The target is a DUF2262 domain-containing protein from Ruminococcus, possibly just one domain of it.

Target sequence: MFGKKEQPPQPQTPQRVYIDTPFGQFTDYYEQHNNPSCCNVFDWYEDDGEPLEVTVFYDDPVAKTADKGFEALGRFLADKANVDYRVKMAALDALADSEGFIPDENGMLTSKSLFLDGMRIEYIEIDREGNAEFGIYECRAQDVRMVAVTLTDKGTFEVKVSRYGEEEW

Starting binder sequence: MEKLIEKLKQLAELLDREAIRIERLAEMLEFAIEDGDEESEEQISRLAEKLKVAIEFFNSAMKAFVKLLEKIIKEQ

Backbone model:
Amino acid sequence: MFGKKEQPPQPQTPQRVYIDTPFGQFTDYYEQHNNPSCCNVFDWYEDDGEPLEVTVFYDDPVAKTADKGFEALGRFLADKANVDYRVKMAALDALADSEGFIPDENGMLTSKSLFLDGMRIEYIEIDREGNAEFGIYECRAQDVRMVAVTLTDKGTFEVKVSRYGEEEW
Amino acid sequence: MEKLIEKLKQLAELLDREAIRIERLAEMLEFAIEDGDEESEEQISRLAEKLKVAIEFFNSAMKAFVKLLEKIIKEQ
Repeated sequence: MFGKKEQPPQPQTPQRVYIDTPFGQFTDYYEQHNNPSCCNVFDWYEDDGEPLEVTVFYDDPVAKTADKGFEALGRFLADKANVDYRVKMAALDALADSEGFIPDENGMLTSKSLFLDGMRIEYIEIDREGNAEFGIYECRAQDVRMVAVTLTDKGTFEVKVSRYGEEEW
Repeated sequence: MEKLIEKLKQLAELLDREAIRIERLAEMLEFAIEDGDEESEEQISRLAEKLKVAIEFFNSAMKAFVKLLEKIIKEQ
């Protein structure tokens, strides 16, 4: 307490503010960035090591609480392989309505299998209500796409496909 | 013209969101480097890889943005 009067000027770099959660330390973005969320990076895929960014939005950013969001995250982390599969299947179903399926060069495996193998969830954003958006980036030669798969707090899927390639113009 | 402008705004919003992600990842990487322990070495690797992927996606989205802007100029 008494050292606060003699505190040096704030450093030019952002101050480290962490919150302790059952899933490790998350970086807080409310105090320094006025963003009511916290973030961490997890190992989601065991075989290739590509990490997953998780953002959890606070229900009370002053108290830094996110009860529904962390409860949802706990369910996802307890069942990663099944969650990954279900999210990718929801994305695939939405893409199949617009893209069609093409066999590989050997006539083996459906386009469905090739899409599943190539999909990676890049982030999860969990809102105050426990709804989770799973983001899948897809960059093809001429297209930038994002497939946003929302798993609602009721356990249903809502999918939004956004395309930003010349074929959309 | 209005359809193209709407798509330009949507792409600008995507770029803004991805820039925020890049900033967050860079900040977390700075923190992991400052922590400096052996456990931080794996976290540094994770964050660097994620940052690389985020930057690559941002670059692709920026290229799409410039192409869309060029189309708008031609349609004017």

All structures and binding outcomes here are computed predictions, and none comes from an experiment.

## Design 1: F31Q

F31, in the binder's first helix, rests against the target's R16 and T27. What happens when it becomes glutamine?

Prediction: F31Q is expected to be a stronger binder than the starting design. Q31 still lies against the target's R16, and now hydrogen bonds to it and to Y18, while binder E30 gains a salt bridge to R16. An amide probably suits this polar spot better than a phenyl ring. This design becomes the incumbent, the best so far and the base for further substitutions.

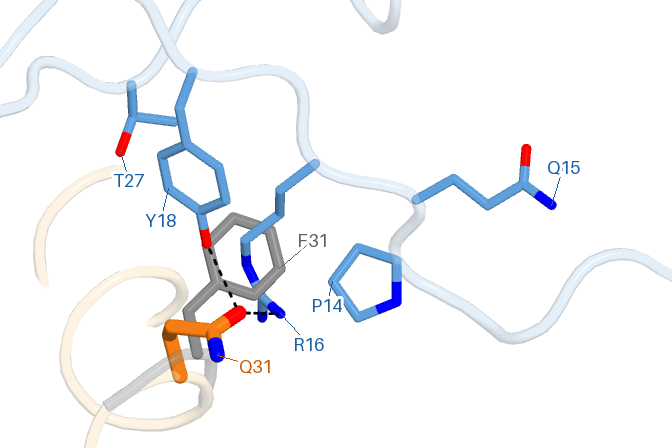
F31Q near the target's R16, Y18 and T27, with the old side chain in gray, the new one in orange and target residues in blue. Dashes in these pictures mark polar contacts in a single prediction; the text counts only contacts that most of the models share.

## Design 2: R17F, L25V, M28W, A64H

In the first helix, R17 forms salt bridges with the target's E125 and E133, L25 touches its E53, and M28 covers its C39, N40 and V41. In the second, A64 sits against target Y164 and W169. How does the binder take these four substitutions?

Prediction: A much weaker binder is expected, with no reliable placement on the target. Tryptophan or histidine may be too bulky for its site, but no single substitution can be blamed.

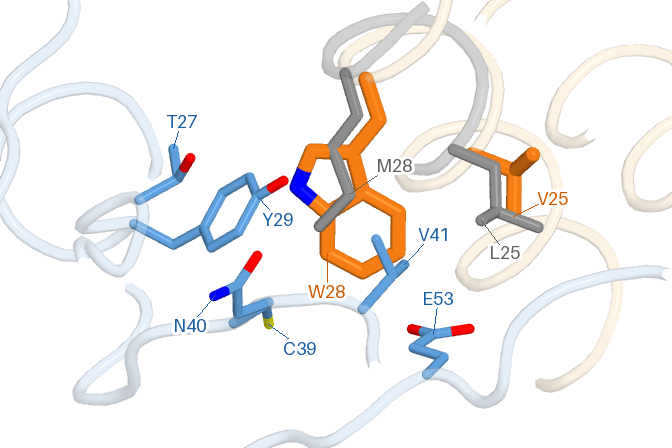
M28W and L25V beside the target's C39, N40, V41 and E53.

## Design 3: R24Y, E27R, E34Q, K67M

Binder R24 lies on the target's Y29 and C39 and hydrogen bonds to N35, S37 and T55. E27 hydrogen bonds to target H33, while E34 and K67 pair with target R16 and E166, respectively. What comes of replacing all four charged residues?

Prediction: This is expected to be a far weaker binder, and its position on the target is uncertain. Tyrosine is unlikely to reproduce arginine's hydrogen bonds, and R27 may be repelled by the target's R16.

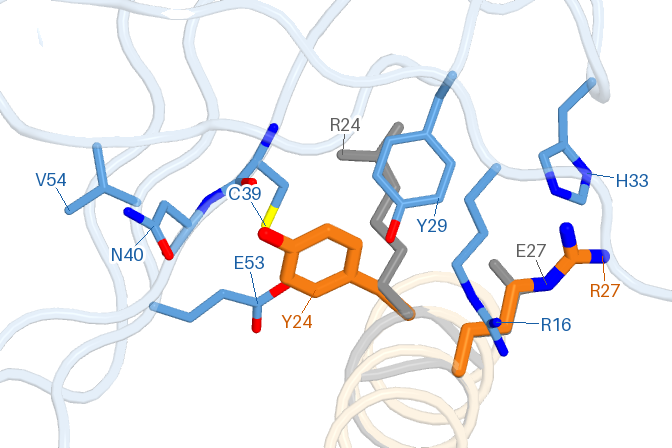
R24Y and E27R, overlaid on the incumbent's pose, near the target's R16, Y29, H33 and C39.

## Design 4: R21V, M28A, A54K, K71R

Binder R21 lies along the target's E53 and Y123 and pairs with E125, and M28 covers target C39 through V41. A54 grazes target Y137, and K71 leans on W169. What if the first two shrink and the other two grow?

Prediction: The model finds no convincing complex and expects a much weaker binder. Valine and alanine probably cannot reach the surfaces their predecessors covered, though the other substitutions may contribute.

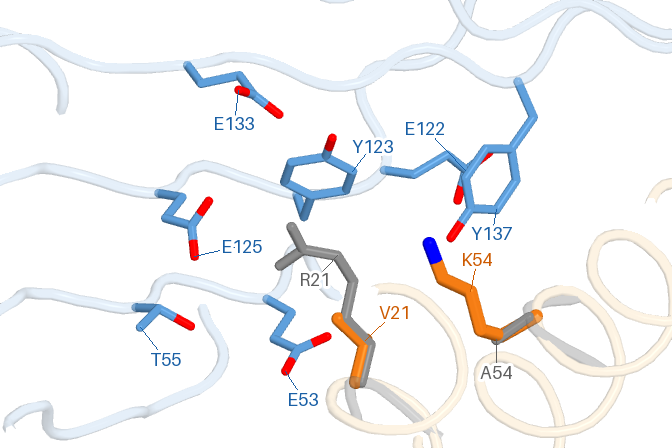
R21V and A54K, overlaid on the incumbent's pose, with the target's E53, Y123, E125 and Y137.

## Design 5: E27L, E30R, R46A, F57A

Binder E27 hydrogen bonds to the target's H33, and E30 pairs with its R16. In the second helix, R46 engages target D43 and P51, and F57 nestles against Y137, C139, V144 and M146. How does this combination fare?

Prediction: Expect a far weaker binder, with no dependable binding geometry. Plausible causes include R30 facing a like charge, the loss of R46's salt bridge and the gap left by F57's ring.

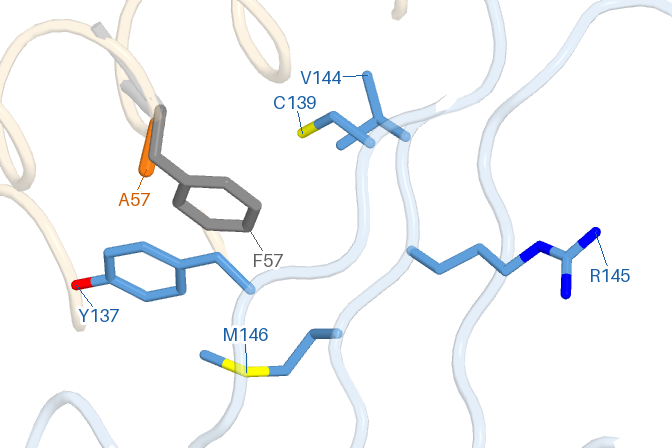
F57A, overlaid on the incumbent's pose, among the target's Y137, C139, V144 and M146.

## Design 6: L14M, Q31E, A64R

Binder L14 touches the target's M146 and Y164, Q31 hydrogen bonds to its R16 and Y18, and A64 meets its Y164 and W169. What do methionine, glutamate and arginine bring here?

Prediction: Together they are expected to make a much weaker binder that does not dock convincingly. Glutamate near the target's R16 looks reasonable, so crowding by R64 is a tempting explanation, although its effect is not isolated.

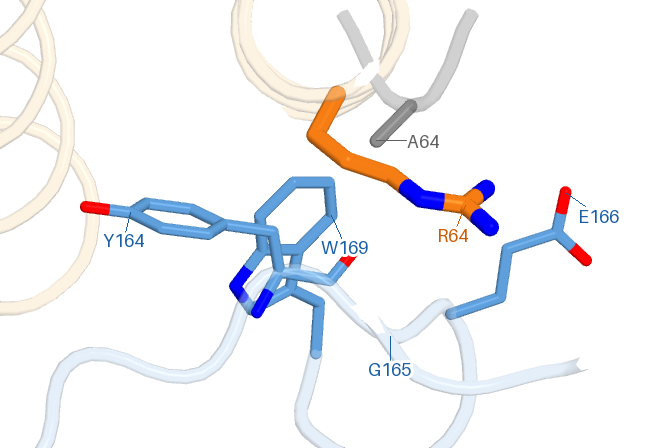
A64R next to the target's Y164, E166 and W169.

## Design 7: A64G

A64 offers only a methyl group to the target's Y164 and W169. Does removing it matter?

Prediction: This substitution alone is expected to give a far weaker binder, with no trustworthy pose. Glycine removes a nonpolar contact and tends to destabilize helices. Since histidine and arginine here also appeared in much poorer designs, the position seems to want a small, helix-friendly side chain.

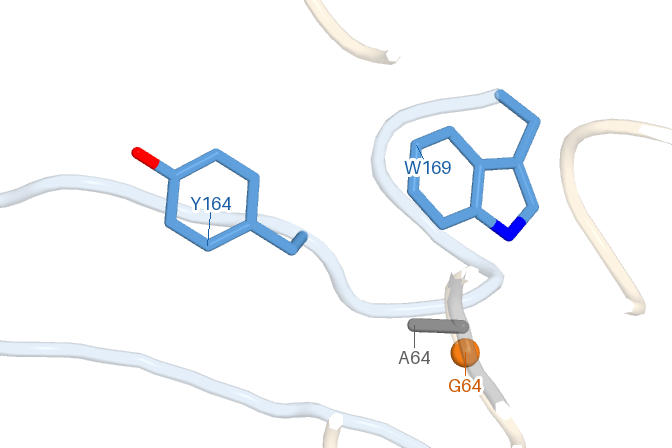
A64G beside the target's Y164 and W169.

## Design 8: E30L

Binder E30 forms a salt bridge with the target's R16. How does leucine compare?

Prediction: E30L is expected to be a weaker binder. L30 makes no lasting contact with the target, and binder M28 and K50 lose touch with target N40 and E50, respectively. In this incumbent, R16 seems to benefit from a polar partner at binder position 30.

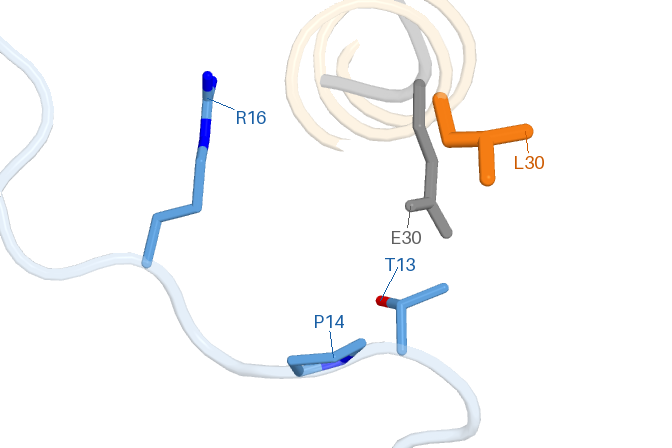
E30L near the target's T13, P14 and R16.

## Design 9: R17N, E27D, E49K

Binder R17 pairs with the target's E125 and E133, E27 hydrogen bonds to its H33, and E49 has no persistent partner. What follows from shortening the first two and reversing the charge of the third?

Prediction: The result is expected to be a stronger binder and becomes the incumbent. D27 forms a salt bridge with the target's R16 and a hydrogen bond to Y29. K49 lies against target E50 and hydrogen bonds to the backbone of D48, and its positive charge should suit that acidic loop. N17 makes no stable contact, so R17's salt bridges appear dispensable in this combination. The credit cannot be divided among the three.

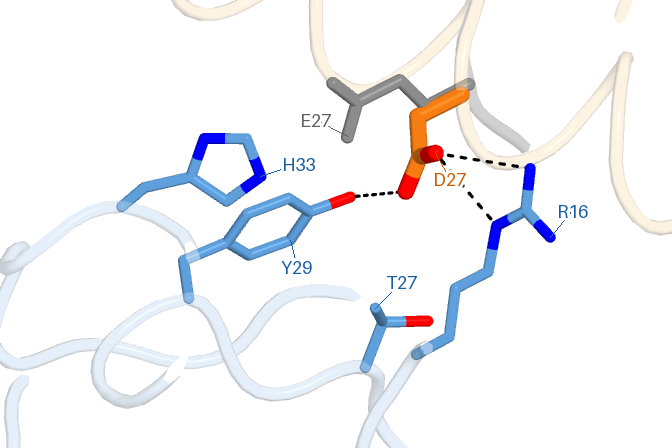
E27D among the target's R16, T27, Y29 and H33.

## Design 10: R24H, E30Q, Q31L, K50A

Binder R24 touches the target's Y29, N35, S37 and C39, while E30 and Q31 both engage its R16. K50 lies on target E50 and P51, hydrogen bonds to the backbones of P51 and E122, and forms a salt bridge with E122. Where do these substitutions leave the binder?

Prediction: It is expected to be a much weaker binder, and no clear pose emerges. Losing the reach and charge of R24 and K50 is a likely cause, but the combination leaves that unsettled.

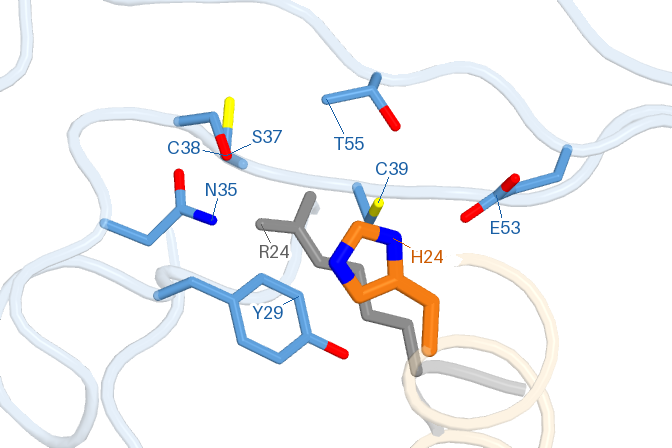
R24H near the target's Y29, N35, S37 and C39.

## Design 11: R21Y, L47V, K71R

Binder R21 contacts the target's E53, Y123 and E125, L47 touches its V41, and K71 rests on its W169. What is the effect of one aromatic swap and two conservative ones?

Prediction: A far weaker binder is again expected, with no credible docking. Like valine in design 4, tyrosine cannot form R21's salt bridge. Both designs also carry K71R, however, so the case against replacing R21 is only suggestive.

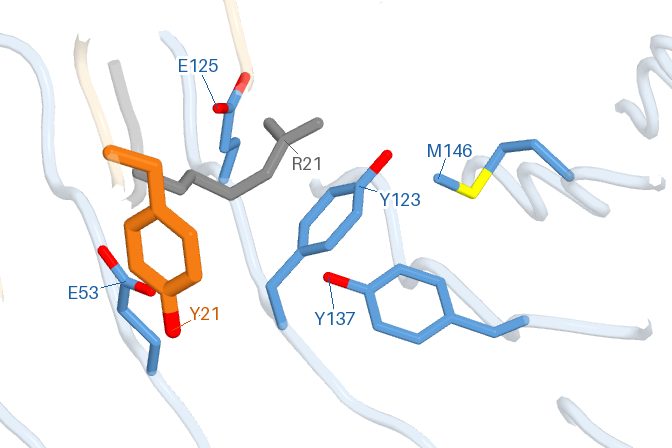
R21Y, overlaid on the incumbent's pose, by the target's E53, Y123 and E125.

## Design 12: L25E

Binder L25 lies against the target's E53. What happens with a second glutamate there?

Prediction: L25E is expected to be a comparable binder, and the incumbent stays. E25 still touches the target's E53 despite the like charge. Binder Q31 trades its hydrogen bonds to target R16 and Y18 for one to T27, and R24 regains its bond to target T55. Such adjustments may offset any repulsion.

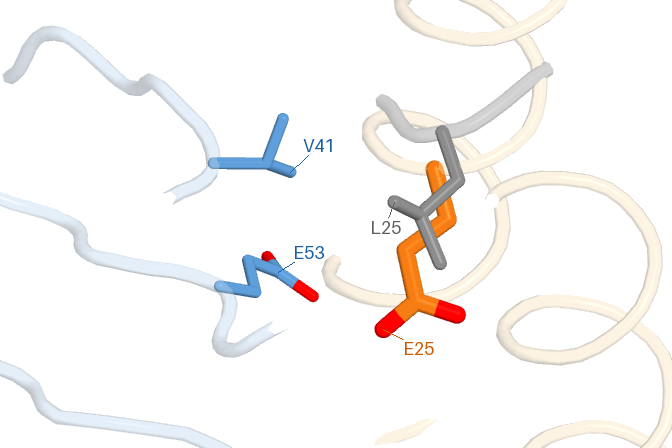
L25E beside the target's V41 and E53.

## Design 13: L4I, Q10N, L25M, D27S

Binder L4 touches the target's W169, Q10 brushes its Y164, L25 meets its E53, and D27 engages its R16 and Y29. How do four fairly modest substitutions add up?

Prediction: They are expected to produce a weaker binder. I4 and N10 have no regular partners, M25 stays on the target's E53, and S27 only skims R16 and Y29. Binder R24 also loses its hydrogen bonds to target N35 and S37. Giving up D27's salt bridge may account for part of the decline.

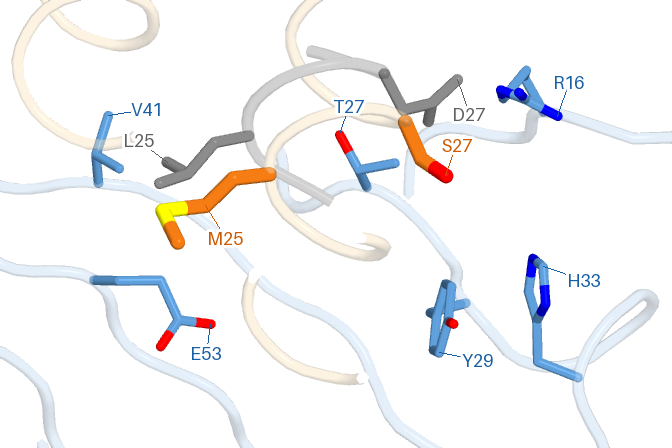
D27S and L25M with the target's R16, Y29 and E53.

## Design 14: D27Q, M28Q, K50F, F57L

Binder D27 engages the target's R16 and Y29, and M28 sits on its C39 and N40. K50 holds target E50, P51 and E122, while F57 fills the patch around Y137 and M146. What does changing both helices at these sites do?

Prediction: The design shifts on the target and is expected to be a much weaker binder. Q27 turns to the target's H33 and N35, Q28 moves to Y29, F50 settles among E53, E122, Y123 and Y137, and L57 keeps only M146. Binder E18 also lets go of target Y137. The new contacts apparently do not repay the lost salt bridges and packing.

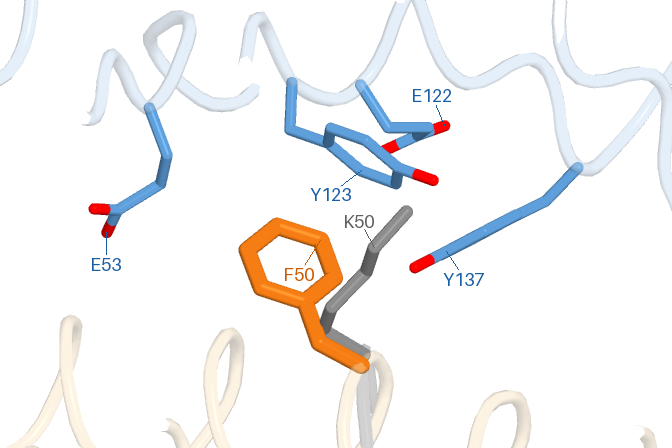
K50F near the target's E53, E122, Y123 and Y137, with the incumbent overlaid on this design's pose.

## Design 15: L25T, M28F, E30Q, A54G

Binder L25 touches the target's E53, M28 covers its C39 and N40, E30 pairs with its R16, and A54 grazes its Y137. How does the binder respond to this set?

Prediction: It is expected to be a stronger binder and takes over as the incumbent. T25 hydrogen bonds to the target's E53, F28 spans C39, N40 and V41, Q30 hydrogen bonds to R16, and G54 still just brushes Y137. Binder Q31 loses its hydrogen bonds to target R16 and Y18. A flat ring on the target's strand and a hydroxyl beside its carboxylate are plausible gains, though neither is tested alone.

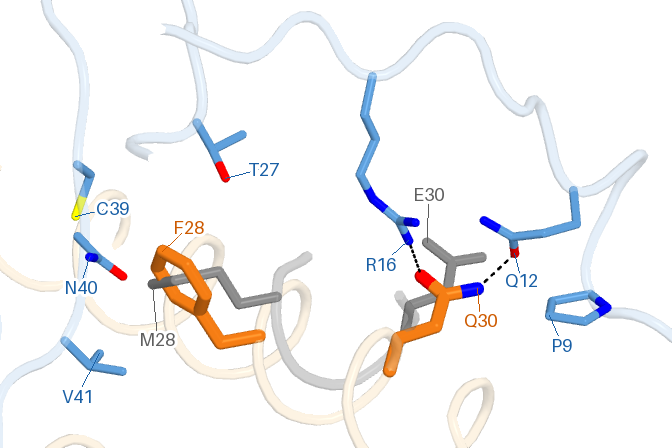
M28F and E30Q with the target's R16, C39, N40 and V41.

## Design 16: K7R, E18R, R24F, G54L

Binder K7 has no regular partner, E18 hydrogen bonds to the target's Y137, and G54 sits just beside that tyrosine. R24 lies on target Y29 and C39 and bonds to N35, S37 and T55. What do two arginines and two nonpolar residues do here?

Prediction: The expected outcome is a far weaker binder. R7 gains a salt bridge to the target's E166, but R18 only skims the Y137 area and L54 finds no steady partner. F24 keeps the packing on target Y29 and C39 without the hydrogen bonds. Every design replacing R24 has fared poorly, which suggests those bonds matter, although each carried other substitutions.

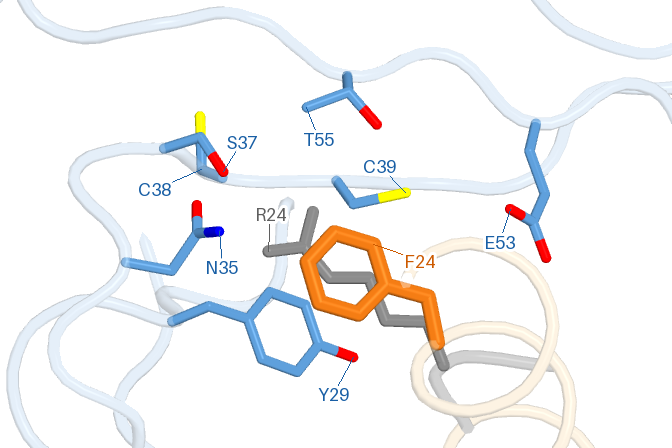
R24F among the target's Y29, N35, S37, C39 and T55.

## Design 17: Q30L

Binder Q30 hydrogen bonds to the target's R16. How does leucine fare in this setting?

Prediction: Q30L is expected to be neither a stronger nor a weaker binder, so the incumbent stays. L30 makes only glancing contact with the target's R16, while binder Q31 regains its hydrogen bond to target Y18. Leucine here was costly in design 8, but there it displaced a salt bridge, and D27 was not yet present to pair with R16.

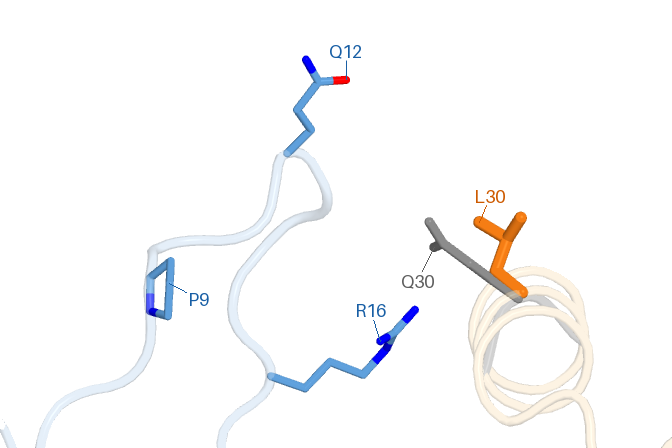
Q30L near the target's P9, Q12 and R16.

## What this target wants

The best overall is design 15, which carries R17N, L25T, E27D, M28F, E30Q, F31Q, E49K and A54G. It is expected to be a much stronger binder than the starting design, and its interface is modelled with confidence.

Final binder sequence: MEKLIEKLKQLAELLDNEAIRIERTADFLQQAIEDGDEESEEQISRLAKKLKVGIEFFNSAMKAFVKLLEKIIKEQ

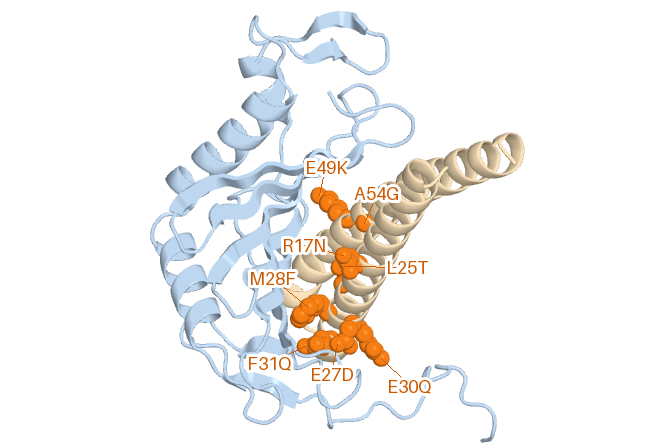
The final complex, with the target in pale blue, the binder in pale orange and side chains that differ from the start as orange spheres.

The predictions favor acidic and polar residues around the target's R16: D27 and E34 for salt bridges, and glutamine rather than phenylalanine at binder position 31. Position 30 looks more forgiving once D27 is present. Along the rest of the first helix, they favor keeping R24 for the target's N35, S37 and T55, R21 for its E125, and E18 for its Y137. Binder position 25 is fairly tolerant, with threonine offering a hydrogen bond to target E53.

On the second helix, the predictions favor positive side chains, R46, K49 and K50, facing the target's acidic D43 to P51 stretch and E122. Nonpolar packing completes the interface: binder F28 and L47 around target V41, F57 on Y137 and M146, and L11, L14 and A64 around Y164.

The clearest thing to avoid is glycine at binder position 64. Evidence from combined substitutions also argues against bulky residues there, rings in place of R21 or R24, smaller side chains at 28 or 57, and removing the charge of D27 or K50.